# Fitting a helical minibinder to a DUF3305 protein

The site on this DUF3305 domain-containing protein from Pseudomonadota poses a problem of mixed chemistry. Aromatic and aliphatic side chains lie among charged groups and exposed backbone, so a binder must cover the greasy parts without stranding polar atoms away from water. All structures and outcomes here come from a prediction model, and real binding may differ.

Target: MREFPIAVVMERRRLDNLWVDEAWEAVGVVPAFAEVDPAPRQIVAETGRAQWRVGGFALELFRDEAENYFSNLSAPVPKVFVMWRREGELALPAAVSVSYGEAARWLDAGEQVDGVPMSREVADWVGEFVNAHYRPEPRRKVRRNDPLAEDRVASGGQA

Starting binder: DERRERLHEAFELRMEFSKKFREFERYLEKNGNKEGLKILYKLRDEFKDLFYQFKRKNLDIEPLKKIIETMKELFEMIKNQ

The two are predicted to dock like this:
Amino acid sequence: MREFPIAVVMERRRLDNLWVDEAWEAVGVVPAFAEVDPAPRQIVAETGRAQWRVGGFALELFRDEAENYFSNLSAPVPKVFVMWRREGELALPAAVSVSYGEAARWLDAGEQVDGVPMSREVADWVGEFVNAHYRPEPRRKVRRNDPLAEDRVASGGQA
Amino acid sequence: DERRERLHEAFELRMEFSKKFREFERYLEKNGNKEGLKILYKLRDEFKDLFYQFKRKNLDIEPLKKIIETMKELFEMIKNQ
Repeated sequence: MREFPIAVVMERRRLDNLWVDEAWEAVGVVPAFAEVDPAPRQIVAETGRAQWRVGGFALELFRDEAENYFSNLSAPVPKVFVMWRREGELALPAAVSVSYGEAARWLDAGEQVDGVPMSREVADWVGEFVNAHYRPEPRRKVRRNDPLAEDRVASGGQA
Repeated sequence: DERRERLHEAFELRMEFSKKFREFERYLEKNGNKEGLKILYKLRDEFKDLFYQFKRKNLDIEPLKKIIETMKELFEMIKNQ
């Protein structure tokens, strides 16, 4: 398995509306090779805008996810997906991925997910893995995905 | 190719809906607005159903955009109470 150590930049903004006074977002992903202290560290403190760098994460690549990495790389803006949660006063990353499928599963579970534009370095790294391990799906027929599974169940068998 | 672009676009809308939903949920919880929460949860269920229809039928992105705008408009109305 290949890993790419990263830190996530979380941002808090004060909002001017009456219903929400602050919002959180993952806004950056940076390489973190030779990380010494992964603890959250405030790196920007401006009026209405603050950022924290949070280390201790790594992007991991698995062969059985290669199609999901390919799907991500095929988007207009490939993303590093960051799942995060409020932890007291901060919103902190809980998981990171370049898999479109994993991000979708997090959203299905009701988690907060942000997509941070993938740097060229990360995209090249993911691309090398996809080139080595992704075998294109056979030409798709109606019976090969969820519609195929549902159609087969509905018909009660093969005709 | 066009199908893939529609899927990527819908995923972006899904992330946007989730973010706005959580912001509004937090606000409504802070203010003890149980009727607002009930409406917000109905919108979540509607979005889920629309996303299912998007994937399984005609890849029509416009209903997903519209329900996000409906949610935002609703909470402007609640703000003005």

The binder has 81 residues and meets the target mainly through its first helix. Each step makes swaps in the reference, the best design so far.

## 1. F51Y and E76K

Do these swaps improve or worsen predicted binding?

Result: They improve it, and both enter the reference. Binder position 51, in helix 2, has no steady target contact before or after. In helix 3, E76 lies against the target's W19, while K76 does not. The pose shifts, but the contacts do not explain the gain.

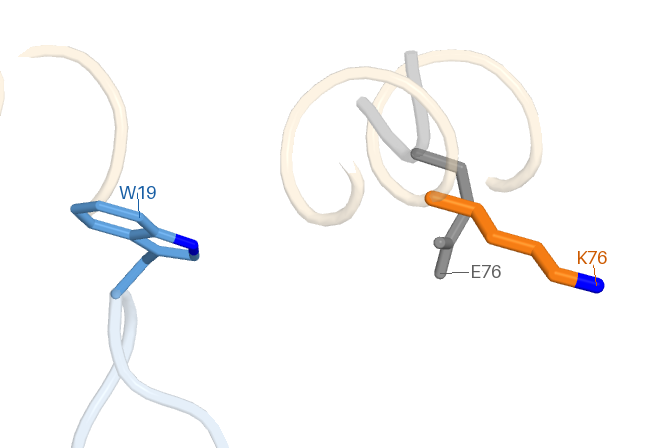
E76K near the target's W19, with the old side chain gray, the new one orange and target residues blue. Only one of the repeated predictions is pictured each time, with dashes for its possible hydrogen bonds; a bond that most other predictions lack is treated as absent in the text.

## 2. K19R and R22E

Do these helix 1 swaps make the modelled binder less effective?

Result: No, it is about equally effective, and the reference stays. Arginine keeps the salt bridge to the target's D114 but loses the one to E25. Glutamate gives up a hydrogen bond to the target's G110 backbone and pairs with R86. Losses and gains may cancel in the shifted pose.

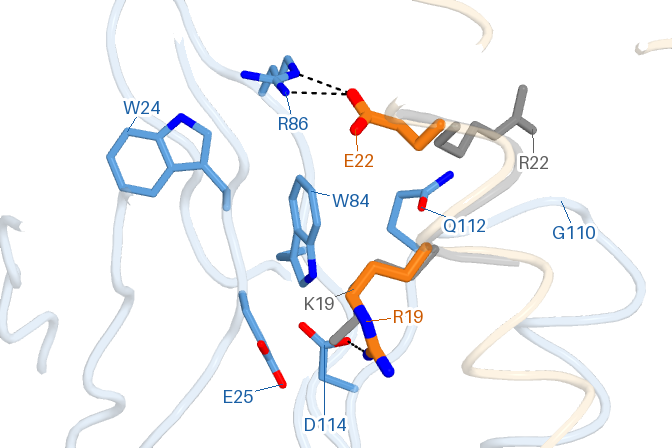
K19R and R22E among the target's E25, R86, G110, Q112 and D114.

## 3. R26K and K55Q

Do these swaps strengthen or weaken the predicted complex?

Result: They weaken it. The binder's R26 sits near the target's R86, and lysine preserves that pairing of like charges. Position 55, in helix 2, makes no lasting contact either way. The pose moves, with no clear cause for the loss.

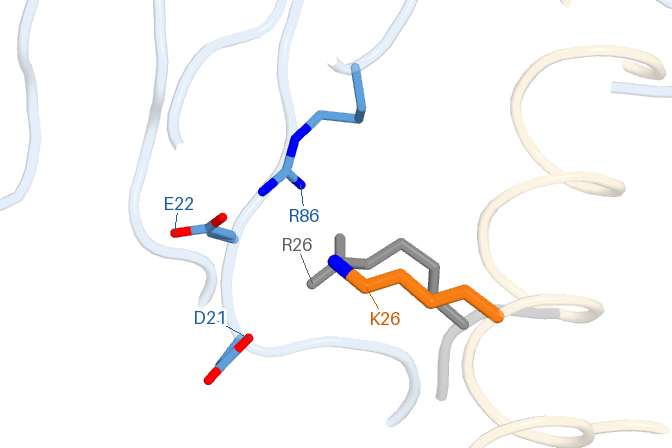
R26K beside the target's D21, E22 and R86.

## 4. M15Y and K57L

Would these swaps be expected to mature affinity?

Result: No, predicted affinity erodes sharply. The binder's M15 nestles against the target's F81, V113 and D114, while K57 lies in a loop off the interface. The variant cannot be placed reliably. A rigid ring may not fit where flexible methionine does.

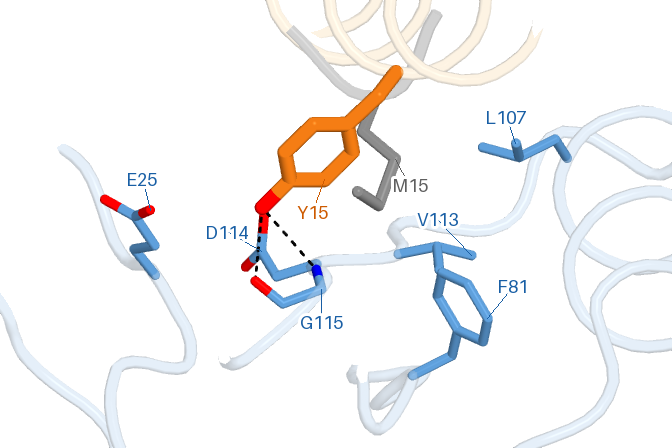
M15Y near the target's F81, L107, V113 and D114.

## 5. H8R and R22E

Is modelled binding better or worse with this pair?

Result: Much worse. The binder's H8 rests against the target's S74, A75, P76 and Y100, hydrogen bonding to Y100 and the S71 backbone. Arginine loses the P76 contact and the Y100 bond, while E22 again trades the target's G110 for R86. Since R22E was tolerated in step 2, suspicion falls on H8R, though neither is tested alone.

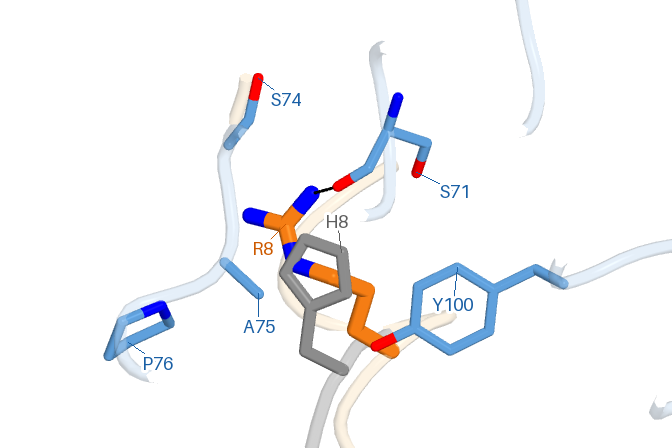
H8R beside the target's S71, S74, A75, P76 and Y100.

## 6. R14Q and N58M

Do these swaps leave the binder less effective in the prediction?

Result: Yes, far less. The binder's R14 lays its chain against the target's L107 and forms a salt bridge with D108. Glutamine keeps the L107 contact but offers D108 only a neutral hydrogen bond. The pose shifts, and binder H8 loses its P76 contact and Y100 bond. Loop position 58 stays off the interface.

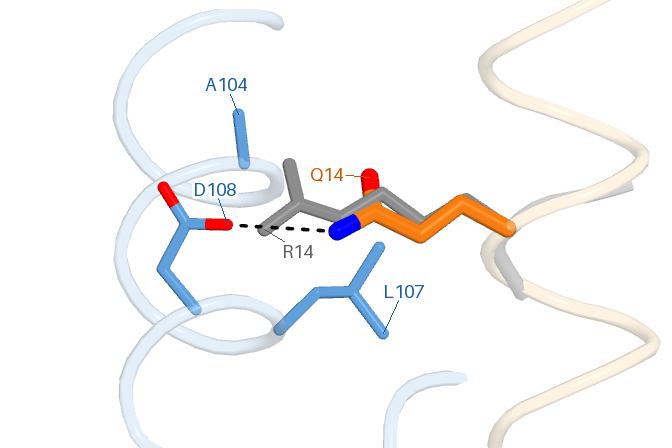
R14Q by the target's A104, L107 and D108.

## 7. K19Q and N31E

Is the computed complex stronger or weaker with these swaps?

Result: Weaker. The binder's K19 bridges the target's acidic E25 and D114, whereas glutamine only grazes E25. Binder M15 also slips away from V113 and D114. With position 31 making no steady contact, the lost positive charge is a plausible cause.

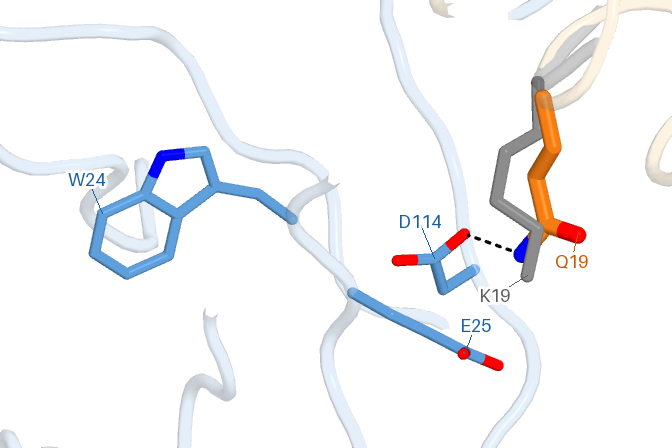
K19Q near the target's W24, E25 and D114.

## 8. F11Q and R56L

Would this pair count as affinity-maturing in the model?

Result: No, predicted affinity falls steeply. The binder's F11 fills a hydrophobic patch formed by the target's F81, Y100, A103, A104 and L107, while R56 has no steady partner. No dependable pose emerges, probably because a polar amide cannot replace a buried ring.

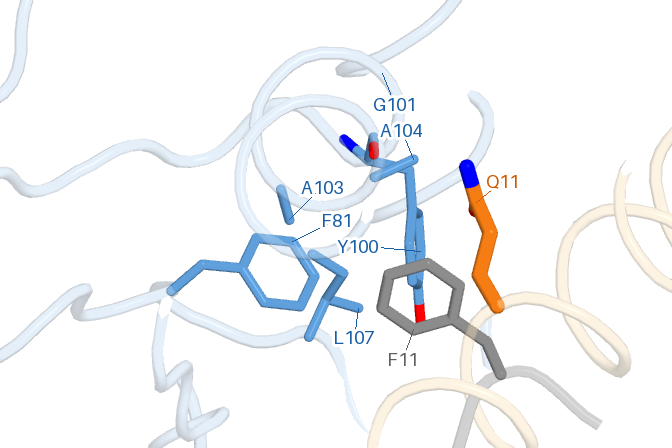
F11Q at the target's F81, Y100, A103, A104 and L107.

## 9. H8N and R14H

Do these swaps help or hurt predicted binding?

Result: They hurt it greatly. Of histidine's former partners on the target, N8 keeps only Y100, and H14 touches L107 without pairing with D108. In the shifted pose, binder K19 and R22 lose their bonds to D114 and G110. Either swap could be responsible.

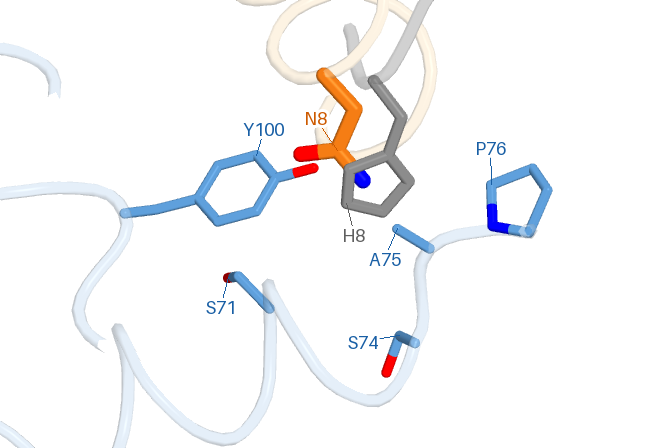
H8N near the target's S71, S74, A75, P76 and Y100.

## 10. R14Y and K30A

Is the binder expected to be less effective with these swaps?

Result: No, about as effective, so the reference stays. Tyrosine lies against the target's L107 and hydrogen bonds to D108. The binder's K48 and Y52 also reach D108, perhaps compensating for the missing salt bridge. Position 30 makes no steady contact either way.

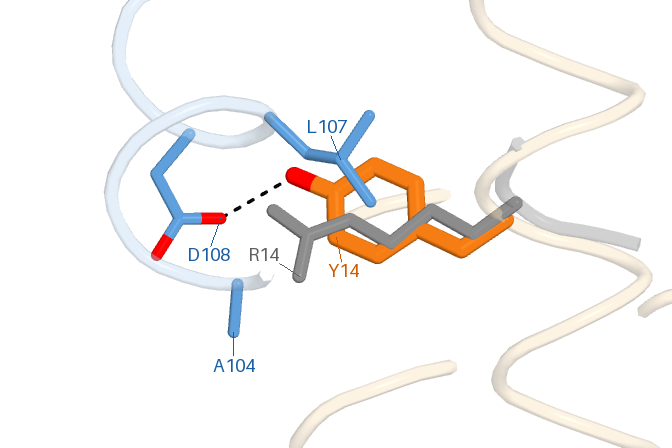
R14Y by the target's A104, L107 and D108.

## 11. R14S and K30R

Does this pair tighten or loosen the modelled complex?

Result: It loosens it greatly. Short serine hardly reaches the target's L107 and loses D108, while binder M15 leaves V113 as the pose shifts. The binder's R30 gains a salt bridge to the target's D21, evidently too little to compensate.

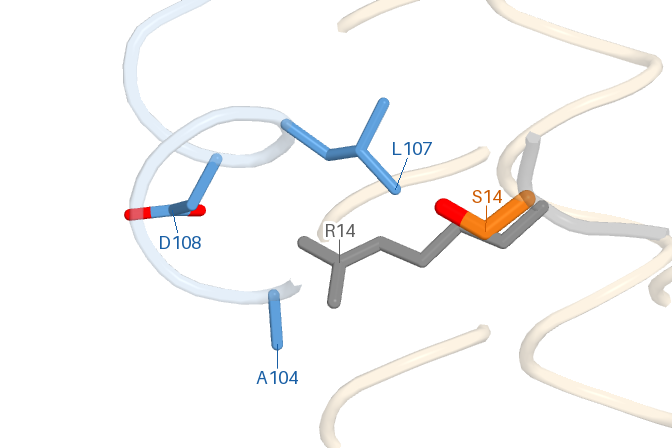
R14S by the target's A104, L107 and D108.

## 12. R14H and R26N

Would these swaps mature predicted affinity?

Result: No, they erode it severely. Histidine touches the target's L107 and D108 but forms no salt bridge. Asparagine removes the like charge near the target's R86, yet any relief is outweighed. The pose shifts, and binder H8 and M15 both lose contacts.

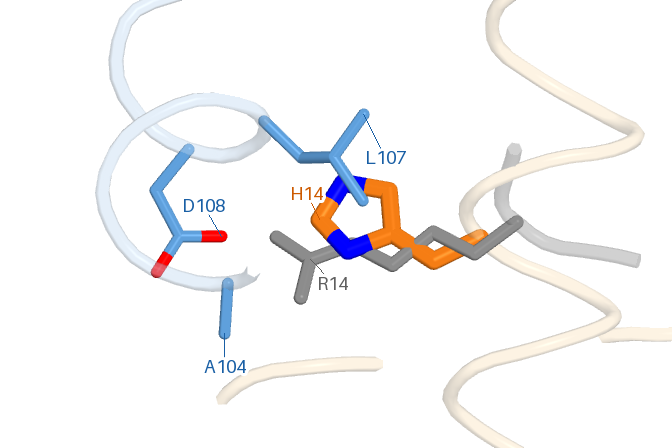
R14H by the target's A104, L107 and D108.

## 13. F11S and E12Q

Is binding expected to improve or worsen with these swaps?

Result: It worsens greatly, and the model finds no trustworthy placement. Serine removes the ring from the target's patch around F81 and Y100, while glutamine removes the charge that pairs with its K79. The echo of step 8 points to F11, though both losses may matter.

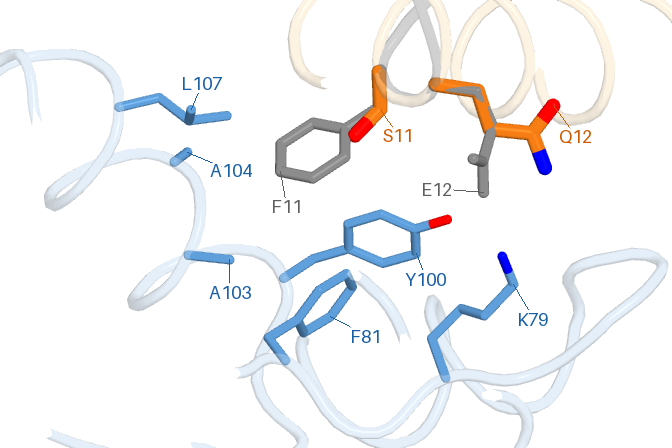
F11S and E12Q laid onto the reference pose, near the target's K79, F81, Y100 and L107.

## 14. M15E and L59H

Does this pair reduce the binder's predicted effectiveness?

Result: Yes, drastically, leaving the pose uncertain. Glutamate would put a negative charge against the target's hydrophobic F81 and V113 and beside acidic D114, a likely mismatch. The binder's L59, in a loop, has no steady target contact, but its swap could affect the fold.

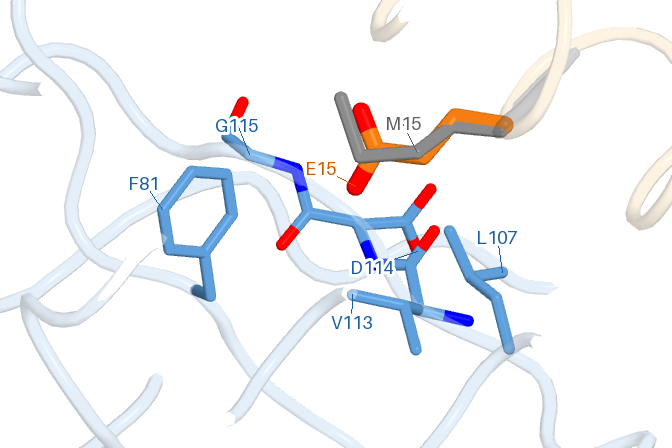
M15E laid onto the reference pose, near the target's F81, V113 and D114.

## 15. R14I and R22E

Do these swaps strengthen or weaken the computed complex?

Result: They weaken it greatly. Isoleucine keeps contact with the target's L107 but has nothing polar for D108. The binder's E22 again pairs with R86 in place of G110, and H8 loses its P76 contact and Y100 bond. Hydrophobic contact alone seems insufficient at position 14.

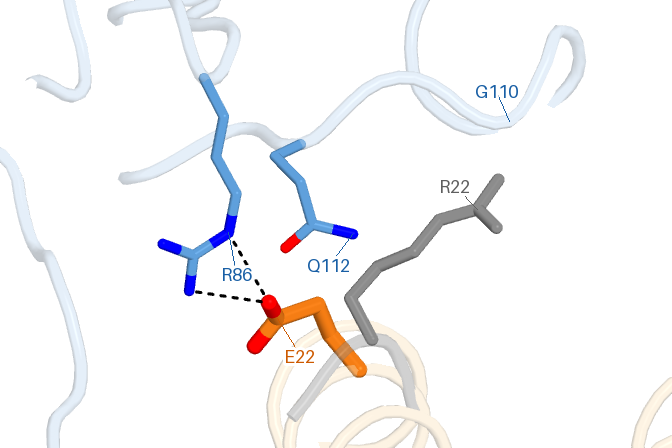
R22E among the target's R86, G110 and Q112.

## 16. H8N and E23N

Would the model count these swaps as affinity-maturing?

Result: Yes, predicted affinity rises, and both enter the reference. N8 touches only the target's A75 and Y100, and position 23 goes from brushing its V20 to brushing A23. As the pose shifts, binder K19 loses its D114 bridge, while R22 leaves G110 to contact W84 and hydrogen bond to the W24 and V113 backbones. Those new contacts may explain the gain. Compared with step 9, the outcome of H8N evidently depends on its companion swap.

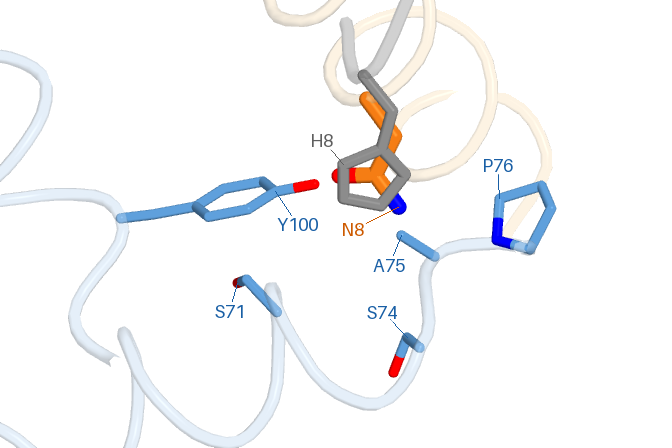
H8N near the target's S71, S74, A75, P76 and Y100.

## 17. N8Y and K30N

Do these swaps improve or worsen modelled binding?

Result: They improve it, and both are kept. Tyrosine spreads across the target's S74, A75, P76 and Y100 and restores the bond to the S71 backbone. N30 gives up the salt bridge that K30 makes with the target's D21 in the reference. The pose shifts again, bringing binder M15 against L107 and S18 to the E111 backbone. The ring's broader fit is a plausible, though not isolated, cause.

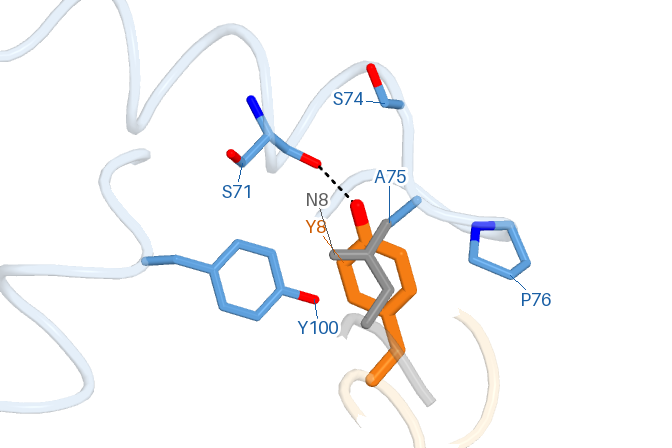
N8Y beside the target's S71, S74, A75, P76 and Y100.

## What this target wants

The best design comes from step 17 and differs from the start by H8Y, E23N, K30N, F51Y and E76K. It is predicted to bind far better, with a confidently modelled interface.

Final binder: DERRERLYEAFELRMEFSKKFRNFERYLENNGNKEGLKILYKLRDEFKDLYYQFKRKNLDIEPLKKIIETMKELFKMIKNQ

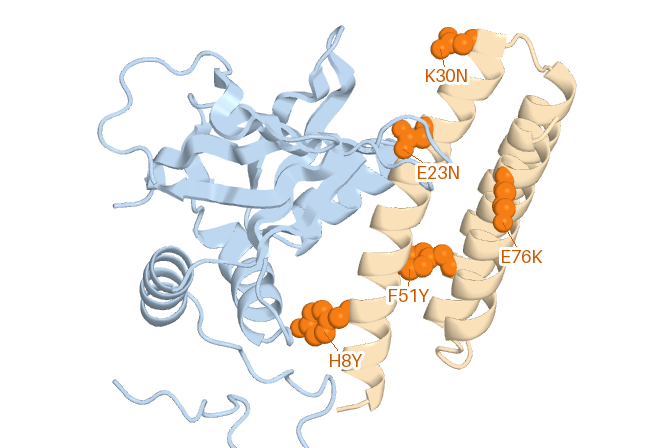
The final complex, with the target pale blue, the binder pale orange and side chains that differ from the start as orange spheres.

The predictions favor a hydrophobic core on binder helix 1, with F11 in the patch around the target's F81 and Y100, and flexible M15 against F81, L107 and V113. Beside them, tyrosine suits position 8, though asparagine can serve in some settings.

Position 14 appears to need a long side chain that covers the target's L107 and engages D108. Arginine does both, and tyrosine holds level alongside extra contacts from the binder. A positive charge is favored at position 19, near the target's D114. In the final model, binder E12 pairs with the target's K79, S18 and R22 bond to its backbone, and K20, F24, K72, F75 and K79 surround its W19.

The predictions argue against small or polar replacements at binder position 11, tyrosine or glutamate at 15, glutamine, histidine, serine or isoleucine at 14, and probably arginine at 8 or glutamine at 19. Because every swap comes with a partner, these preferences remain inferences.